# Nanobody design against a ComEA family DNA-binding protein

The target was a ComEA family DNA-binding protein from Corynebacterium accolens.

Target sequence: PDPALADAPTAAPAGGDKISLNSATAAELMELNGVGEVTAEAIVSFREERGGFKDVEELLEVSGIGPAKFAKLKDDVQL

Starting nanobody, numbered sequentially rather than by an antibody scheme: DVQLQASGGGSVQAGGSLRLSCVASQNIAIFLLLGWYRQVPGSQRERVALIIGDLLDYAGSVEGRFTISRDNAKNSIYLQMNNLKPEDSAVYYCRAIRKGSYWGQGTQVTVSS

Predicted complex (target, then binder):
């Protein structure tokens, strides 16, 4: 494993596992539960059109993300 | 086209209670999210309490003290704030999300020691 994570005792990213809505790639967004290619692309398109997410709740405005999906995602994302 | 009017703020002593109300201009049953946020000058608005579909979500700092509720017949949401602390002082905003995000005007809450 790359020692760039050396300040932590773990071999893989262990802390701060939240995915950044404003910088994550579509591939990284697809790691989120319930987010496939179409939804990931919609997230990226939304942030590009708006100049970034202002808060996590704006995910509800993205096509393919309703209340149930948002409730599952909200704790796994950050700006 | 959706308008939200927040009210119920004021000044209280620490340990006191306030109830905020927010009235919508149309049927609140249609919204994906209804909620209350607060903002201290110089900071970003922060989540306080949300109704997300059928789920309730509270910021950890207010859990057990604040209760969000709604009354669909009155197109209103409420925030019951108990055991208030000075750090709860802020401008409180209601919010509704459906095909856009709608915000009420703020209502000031001031909690004195």

None of these binders was made or assayed, so every structure and binding effect is a prediction.

## Leu33 to Phe

Leu33 to Phe, placed in CDR1 of the starting nanobody, unfavorably shifted predicted binding. The leucine had rested against Glu57 and Leu60, both in a target helix. With phenylalanine, the complex could not be modelled reliably, so its contacts were unknown. A rigid ring may have been too bulky for the space. The starting sequence remained the working design.

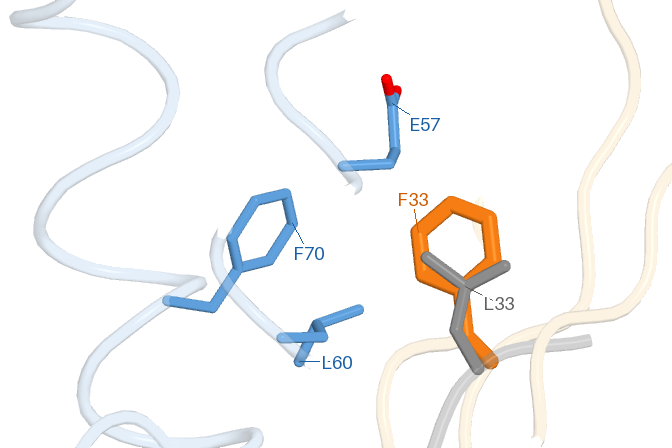
Binder Leu33 to Phe near target Glu57, Leu60 and Phe70, with the old side chain gray, the new one orange and target residues blue. Dashes in these pictures mark polar contacts in a single prediction; some don't hold up in repeat predictions, and the text doesn't count them.

## Arg95 to Ile

Our model estimated that Arg95 to Ile, in CDR3, diminished binding. The arginine had formed salt bridges with the target's Asp55 and Glu57, while the variant had no dependable binding orientation. Isoleucine is short and uncharged, so the loss of a positive partner for these carboxylates was the likely cause. Arg95 stayed.

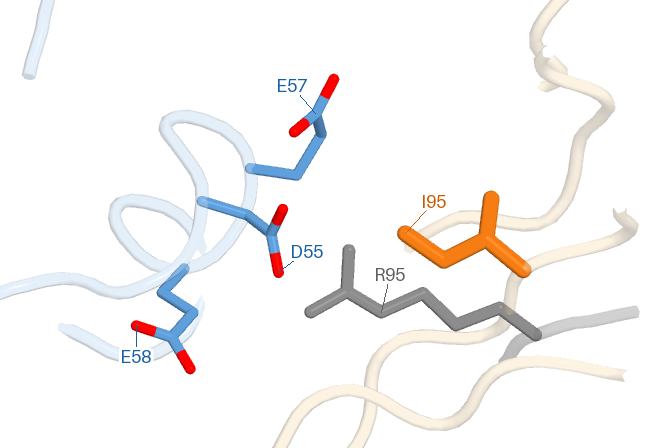
Binder Arg95 to Ile, with target Asp55, Glu57 and Glu58.

## Leu32 to Lys

Consider Leu32 to Lys, in CDR1, which tended to improve binding in the predictions. The leucine had packed against the target's Leu60 and Pro67. Lysine kept that packing and added hydrogen bonds to the backbone of target Leu60 and Ile65.

Lysine can do both jobs because its hydrocarbon stem ends in an amino group that donates hydrogen bonds to carbonyl oxygens. This apparently outweighed the loss of packing by binder Ile52 and Asp57 against target Lys74. Lys32 entered the working design.

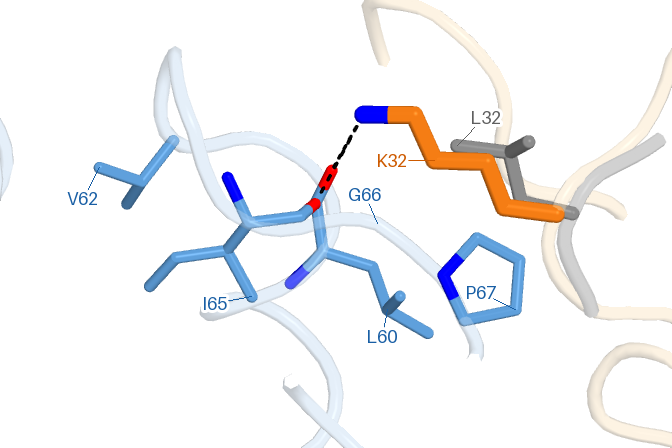
Binder Leu32 to Lys, with target Leu60, Val62, Ile65, Gly66 and Pro67.

## Ser101 to Gly

Ser101 to Gly, in CDR3, probably made no difference to predicted binding. The serine had only grazed the target's Glu61, whereas glycine made a hydrogen bond to it through the binder backbone. A new hydrogen bond need not be a net gain, since both partners give up bonds to water, and glycine's flexibility can carry a cost of its own. The working design kept Ser101.

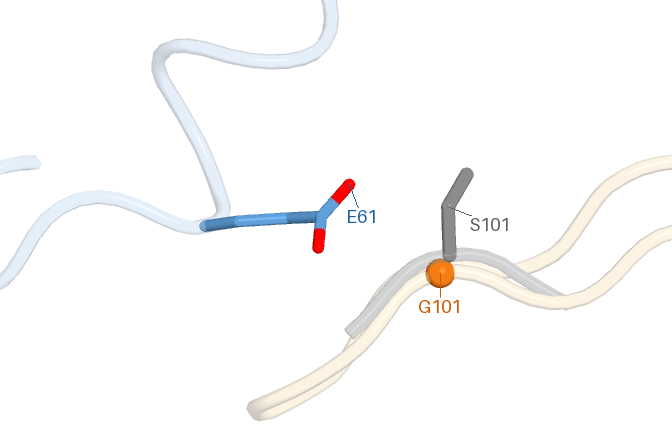
Binder Ser101 to Gly, with target Glu61.

## Gly100 to Asn and Ser101 to Gly

Under Gly100 to Asn and Ser101 to Gly together, the computed interface became stronger. Gly101 again replaced serine's slight contact with a backbone hydrogen bond to target Glu61. Next to it in CDR3, Gly100 had brushed Glu61, and Asn100 brushed both Glu61 and target Arg50.

Because Gly101 alone had been neutral, the gain pointed to Asn100, either by itself or in cooperation with the glycine. Its faint contacts did not explain the benefit. Both mutations were carried forward.

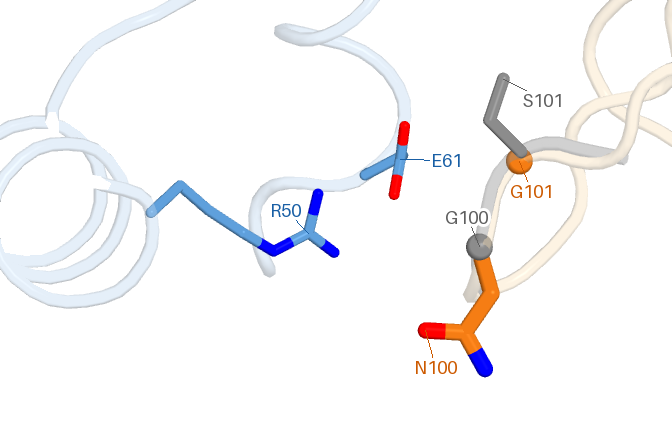
Binder Gly100 to Asn and Ser101 to Gly, with target Arg50 and Glu61.

## Gly101 to Leu

Gly101 to Leu came out far behind the working design in predicted binding. The backbone hydrogen bond to target Glu61 disappeared, and the leucine lay against target Asp55, Glu57 and Glu58, an acidic patch poorly suited to a hydrophobic side chain.

Elsewhere, binder Lys32 lost its bond to the target's Ile65 backbone, and binder Leu33 and Leu50 came away from Glu57. A new salt bridge from binder Arg47 to Glu57, and extra packing by binder Ile52 on target Ala71 and Lys74, evidently did not compensate. Gly101 was retained.

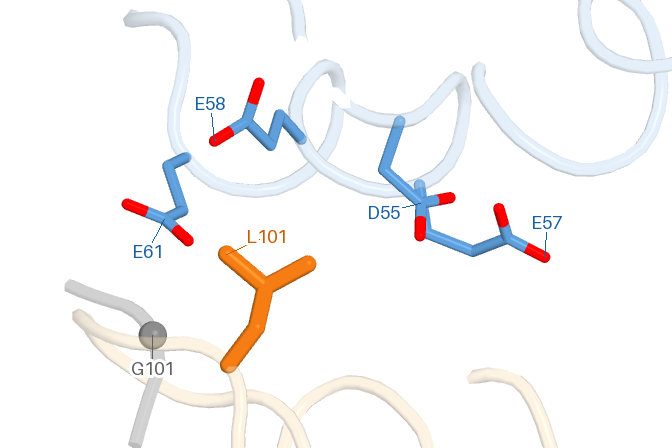
Binder Gly101 to Leu, with target Asp55, Glu57, Glu58 and Glu61.

## Arg95 to Phe

Placed in the working design, Arg95 to Phe shifted predicted binding very unfavorably. The ring packed against target Asp55 and Glu57 but could not replace the arginine's salt bridges, and the nanobody changed position. Binder Lys32 left target Ile65 and Pro67 for a salt bridge with Glu61, while binder Leu33 reached target Phe70 and binder Leu50 lost Glu57.

Both an aliphatic and an aromatic replacement had now fared worse, suggesting that this site needed charge as well as bulk. Arg95 stayed.

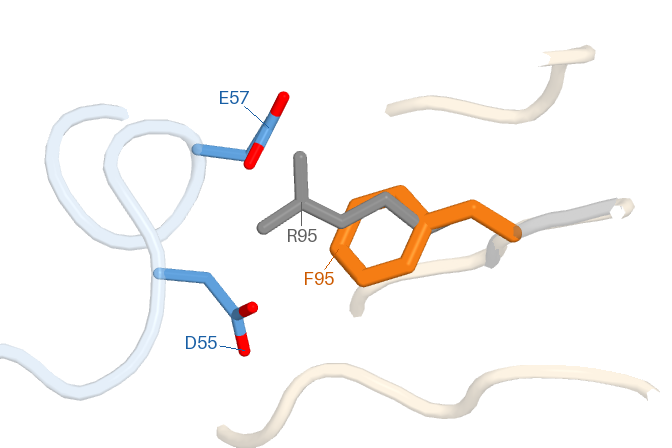
Binder Arg95 to Phe, with target Asp55 and Glu57 and the old binder laid onto the new pose.

## Lys99 to Asn

The model estimated that Lys99 to Asn, in CDR3, boosted binding. Old and new residues alike made only marginal contact with target Glu61, so the contacts offered no explanation. Asparagine often suits tight turns and may have favored a useful loop shape, although that was conjecture. Asn99 joined the working design.

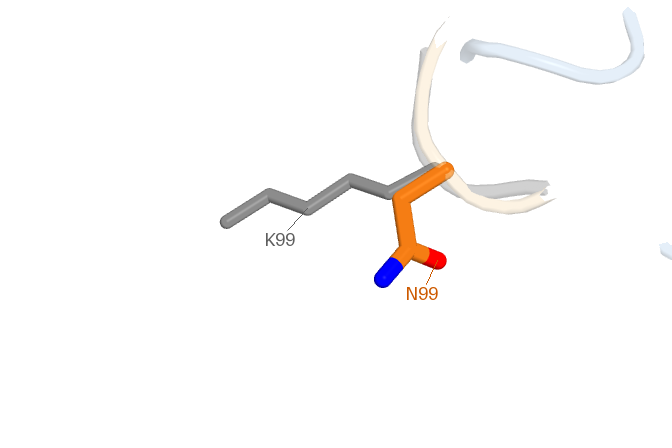
Binder Lys99 to Asn, with no target residue close enough to be drawn.

## Asp57 to Arg

Next came the binder's Asp57 to Arg, in CDR2, which tended to worsen predicted binding greatly. The aspartate had formed a salt bridge with target Lys74. Arginine put a positive charge beside that lysine, presumably turning attraction into repulsion. The binder's framework residue Tyr37 also lost a hydrogen bond to target Glu57, although binder Arg47 gained a salt bridge there. Asp57 was kept.

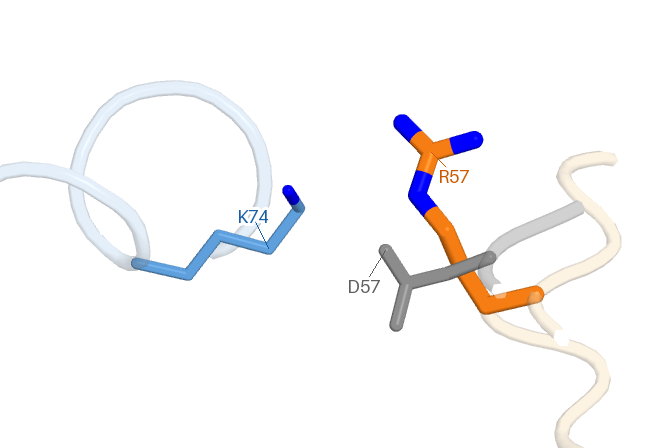
Binder Asp57 to Arg, with target Lys74.

## Gly53 to Leu and Gly101 to Lys

Gly53 to Leu, in CDR2, combined with Gly101 to Lys probably impaired binding severely, according to the calculation. Leu53 packed on target Pro67, which the glycine had only skimmed. Lys101 gave up the backbone bond to target Glu61, lay against target Asp55 and Glu58, and formed a salt bridge with the latter.

Those contacts looked reasonable in isolation, but the nanobody shifted. Binder Lys32 lost its backbone bonds to target Leu60 and Ile65 and its packing on Leu60, while binder Arg47 picked up target Glu57, Lys74 and Asp75. This variant could not show which mutation was responsible, and neither was kept.

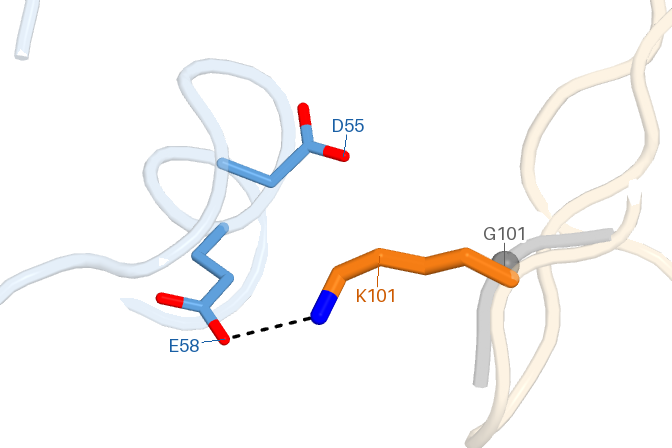
Binder Gly101 to Lys, with target Asp55 and Glu58 and the old binder laid onto the new pose.

## Lys32 to Leu

Under Lys32 to Leu, a return to the starting residue, the modelled interface became weaker. Leucine still packed against target Leu60 and Pro67, but the hydrogen bonds to the backbone of Leu60 and Ile65 were gone. With the same packing partners on both sides of the comparison, the advantage most plausibly came from lysine's amino group. Lys32 remained.

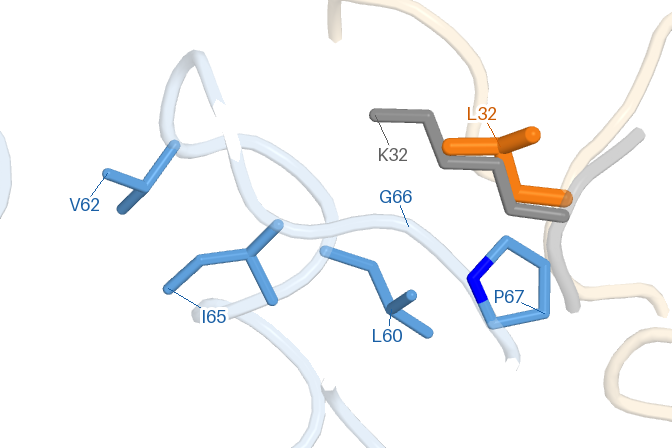
Binder Lys32 to Leu, with target Leu60, Val62, Ile65, Gly66 and Pro67.

## Asp57 to Pro and Asn99 to Arg

The variant pairing Asp57 to Pro with Asn99 to Arg fell behind the working design in the prediction. Proline made no lasting contact with the target, so the salt bridge to target Lys74 was lost. Arg99, like the asparagine, scarcely reached target Glu61, and binder Arg47 gained a salt bridge to target Glu57.

Losing the charge pair with Lys74 was a plausible cause, but proline's constraint on the backbone or the change at position 99 could also have contributed. Both mutations were discarded.

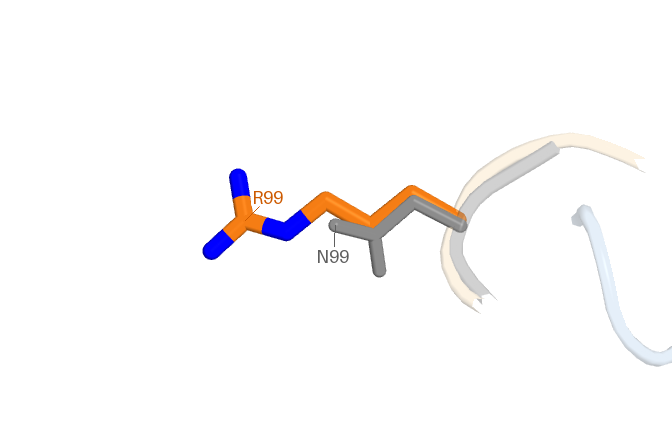
Binder Asn99 to Arg, with no target residue close enough to be drawn.

## Asn100 to Gly

Reverting Asn100 to Gly in the working design moved predicted binding sharply in the unfavorable direction. Only a glancing contact with target Arg50 was lost, and the slight contact with target Glu61 persisted, too small a change to account for the result.

This variant did isolate Asn100 as important. Its removal left consecutive glycines at binder positions 100 and 101, which may have made CDR3 too flexible. Asn100 stayed.

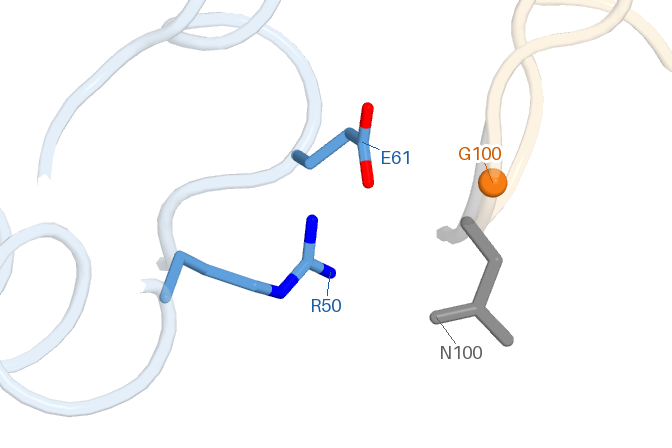
Binder Asn100 to Gly, with target Arg50 and Glu61.

## Gly53 to Val

By the model's estimate, Gly53 to Val greatly diminished binding. Valine packed against target Pro67, where glycine had hardly made contact, but binder Lys32 lost its hydrogen bond to the target's Ile65 backbone.

That bond had also vanished in the variant containing Leu53. A side chain here may crowd the target loop that Lys32 engages, or CDR2 may need a backbone conformation that glycine adopts most easily. Gly53 was retained.

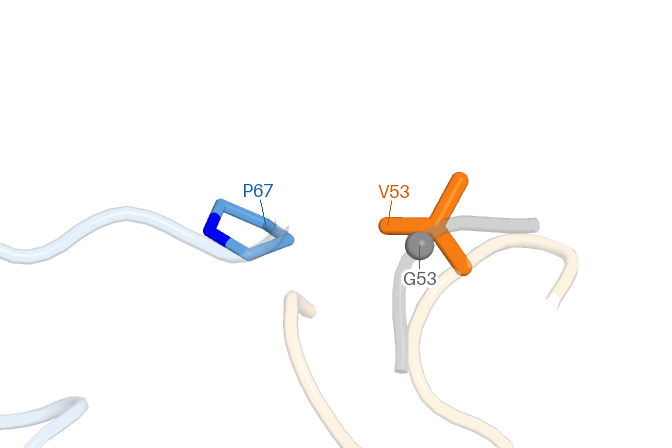
Binder Gly53 to Val, with target Pro67.

## Ile28 to Val

Consider Ile28 to Val, in CDR1, which tended to leave predicted binding alone. Neither residue made consistent contact with the target, so trimming a methyl group presumably changed little at the interface. The working design kept Ile28.

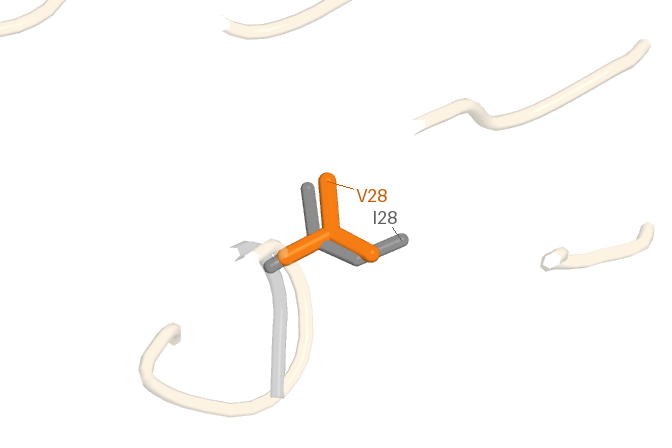
Binder Ile28 to Val, with no target residue close enough to be drawn.

## Leu50 to Phe

The binder's Leu50 to Phe, in CDR2, probably impaired binding as modelled. Both side chains packed on target Glu57. In the variant, binder Arg47 also packed on Glu57 and formed a salt bridge with it, and binder Ile52 reached target Lys74. These added contacts did not explain the decline, though the larger ring may have fitted less comfortably. Leu50 stayed.

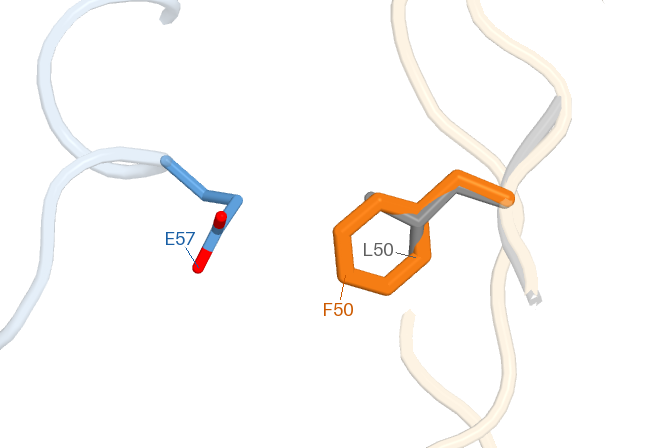
Binder Leu50 to Phe, with target Glu57 and the old binder laid onto the new pose.

## The final design

The best design overall carried Leu32 to Lys, Lys99 to Asn, Gly100 to Asn and Ser101 to Gly. It was predicted to bind far better than the starting nanobody, with moderate confidence in the modelled interface.

Final sequence: DVQLQASGGGSVQAGGSLRLSCVASQNIAIFKLLGWYRQVPGSQRERVALIIGDLLDYAGSVEGRFTISRDNAKNSIYLQMNNLKPEDSAVYYCRAIRNNGYWGQGTQVTVSS

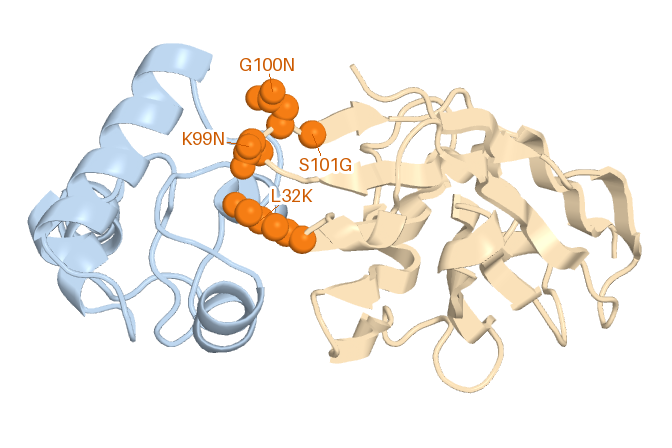
The whole final complex, with the target pale blue, the binder pale orange and the side chains that differ from the start shown as orange spheres.

## What this target wants from a binder

The predictions favored complementary charges at specific sites: binder Arg95 against target Asp55 and Glu57, and binder Asp57 against target Lys74. At binder position 32 they favored lysine, which could pack on target Leu60 and Pro67 while hydrogen bonding to the backbone of Leu60 and Ile65.

Aliphatic side chains supplied much of the remaining contact. Binder Leu33 and Ile97 lay on target Glu57 and Leu60, binder Leu50 on Glu57, and binder Ile52 on target Pro67 and Phe70, while binder Tyr37 hydrogen bonded to Glu57. In CDR3, the predictions preferred asparagine at 99 and 100 despite their slight contacts, alongside a small residue at 101, where glycine's backbone bonded to target Glu61.

They disfavored phenylalanine at binder positions 33 and 50, hydrophobic replacements for Arg95, a positive charge facing target Lys74, glycine at 100, and bulk at 53 or 101. Extra contacts were a poor guide on their own: the salt bridge from binder Arg47 to target Glu57 arose only in variants predicted to bind worse.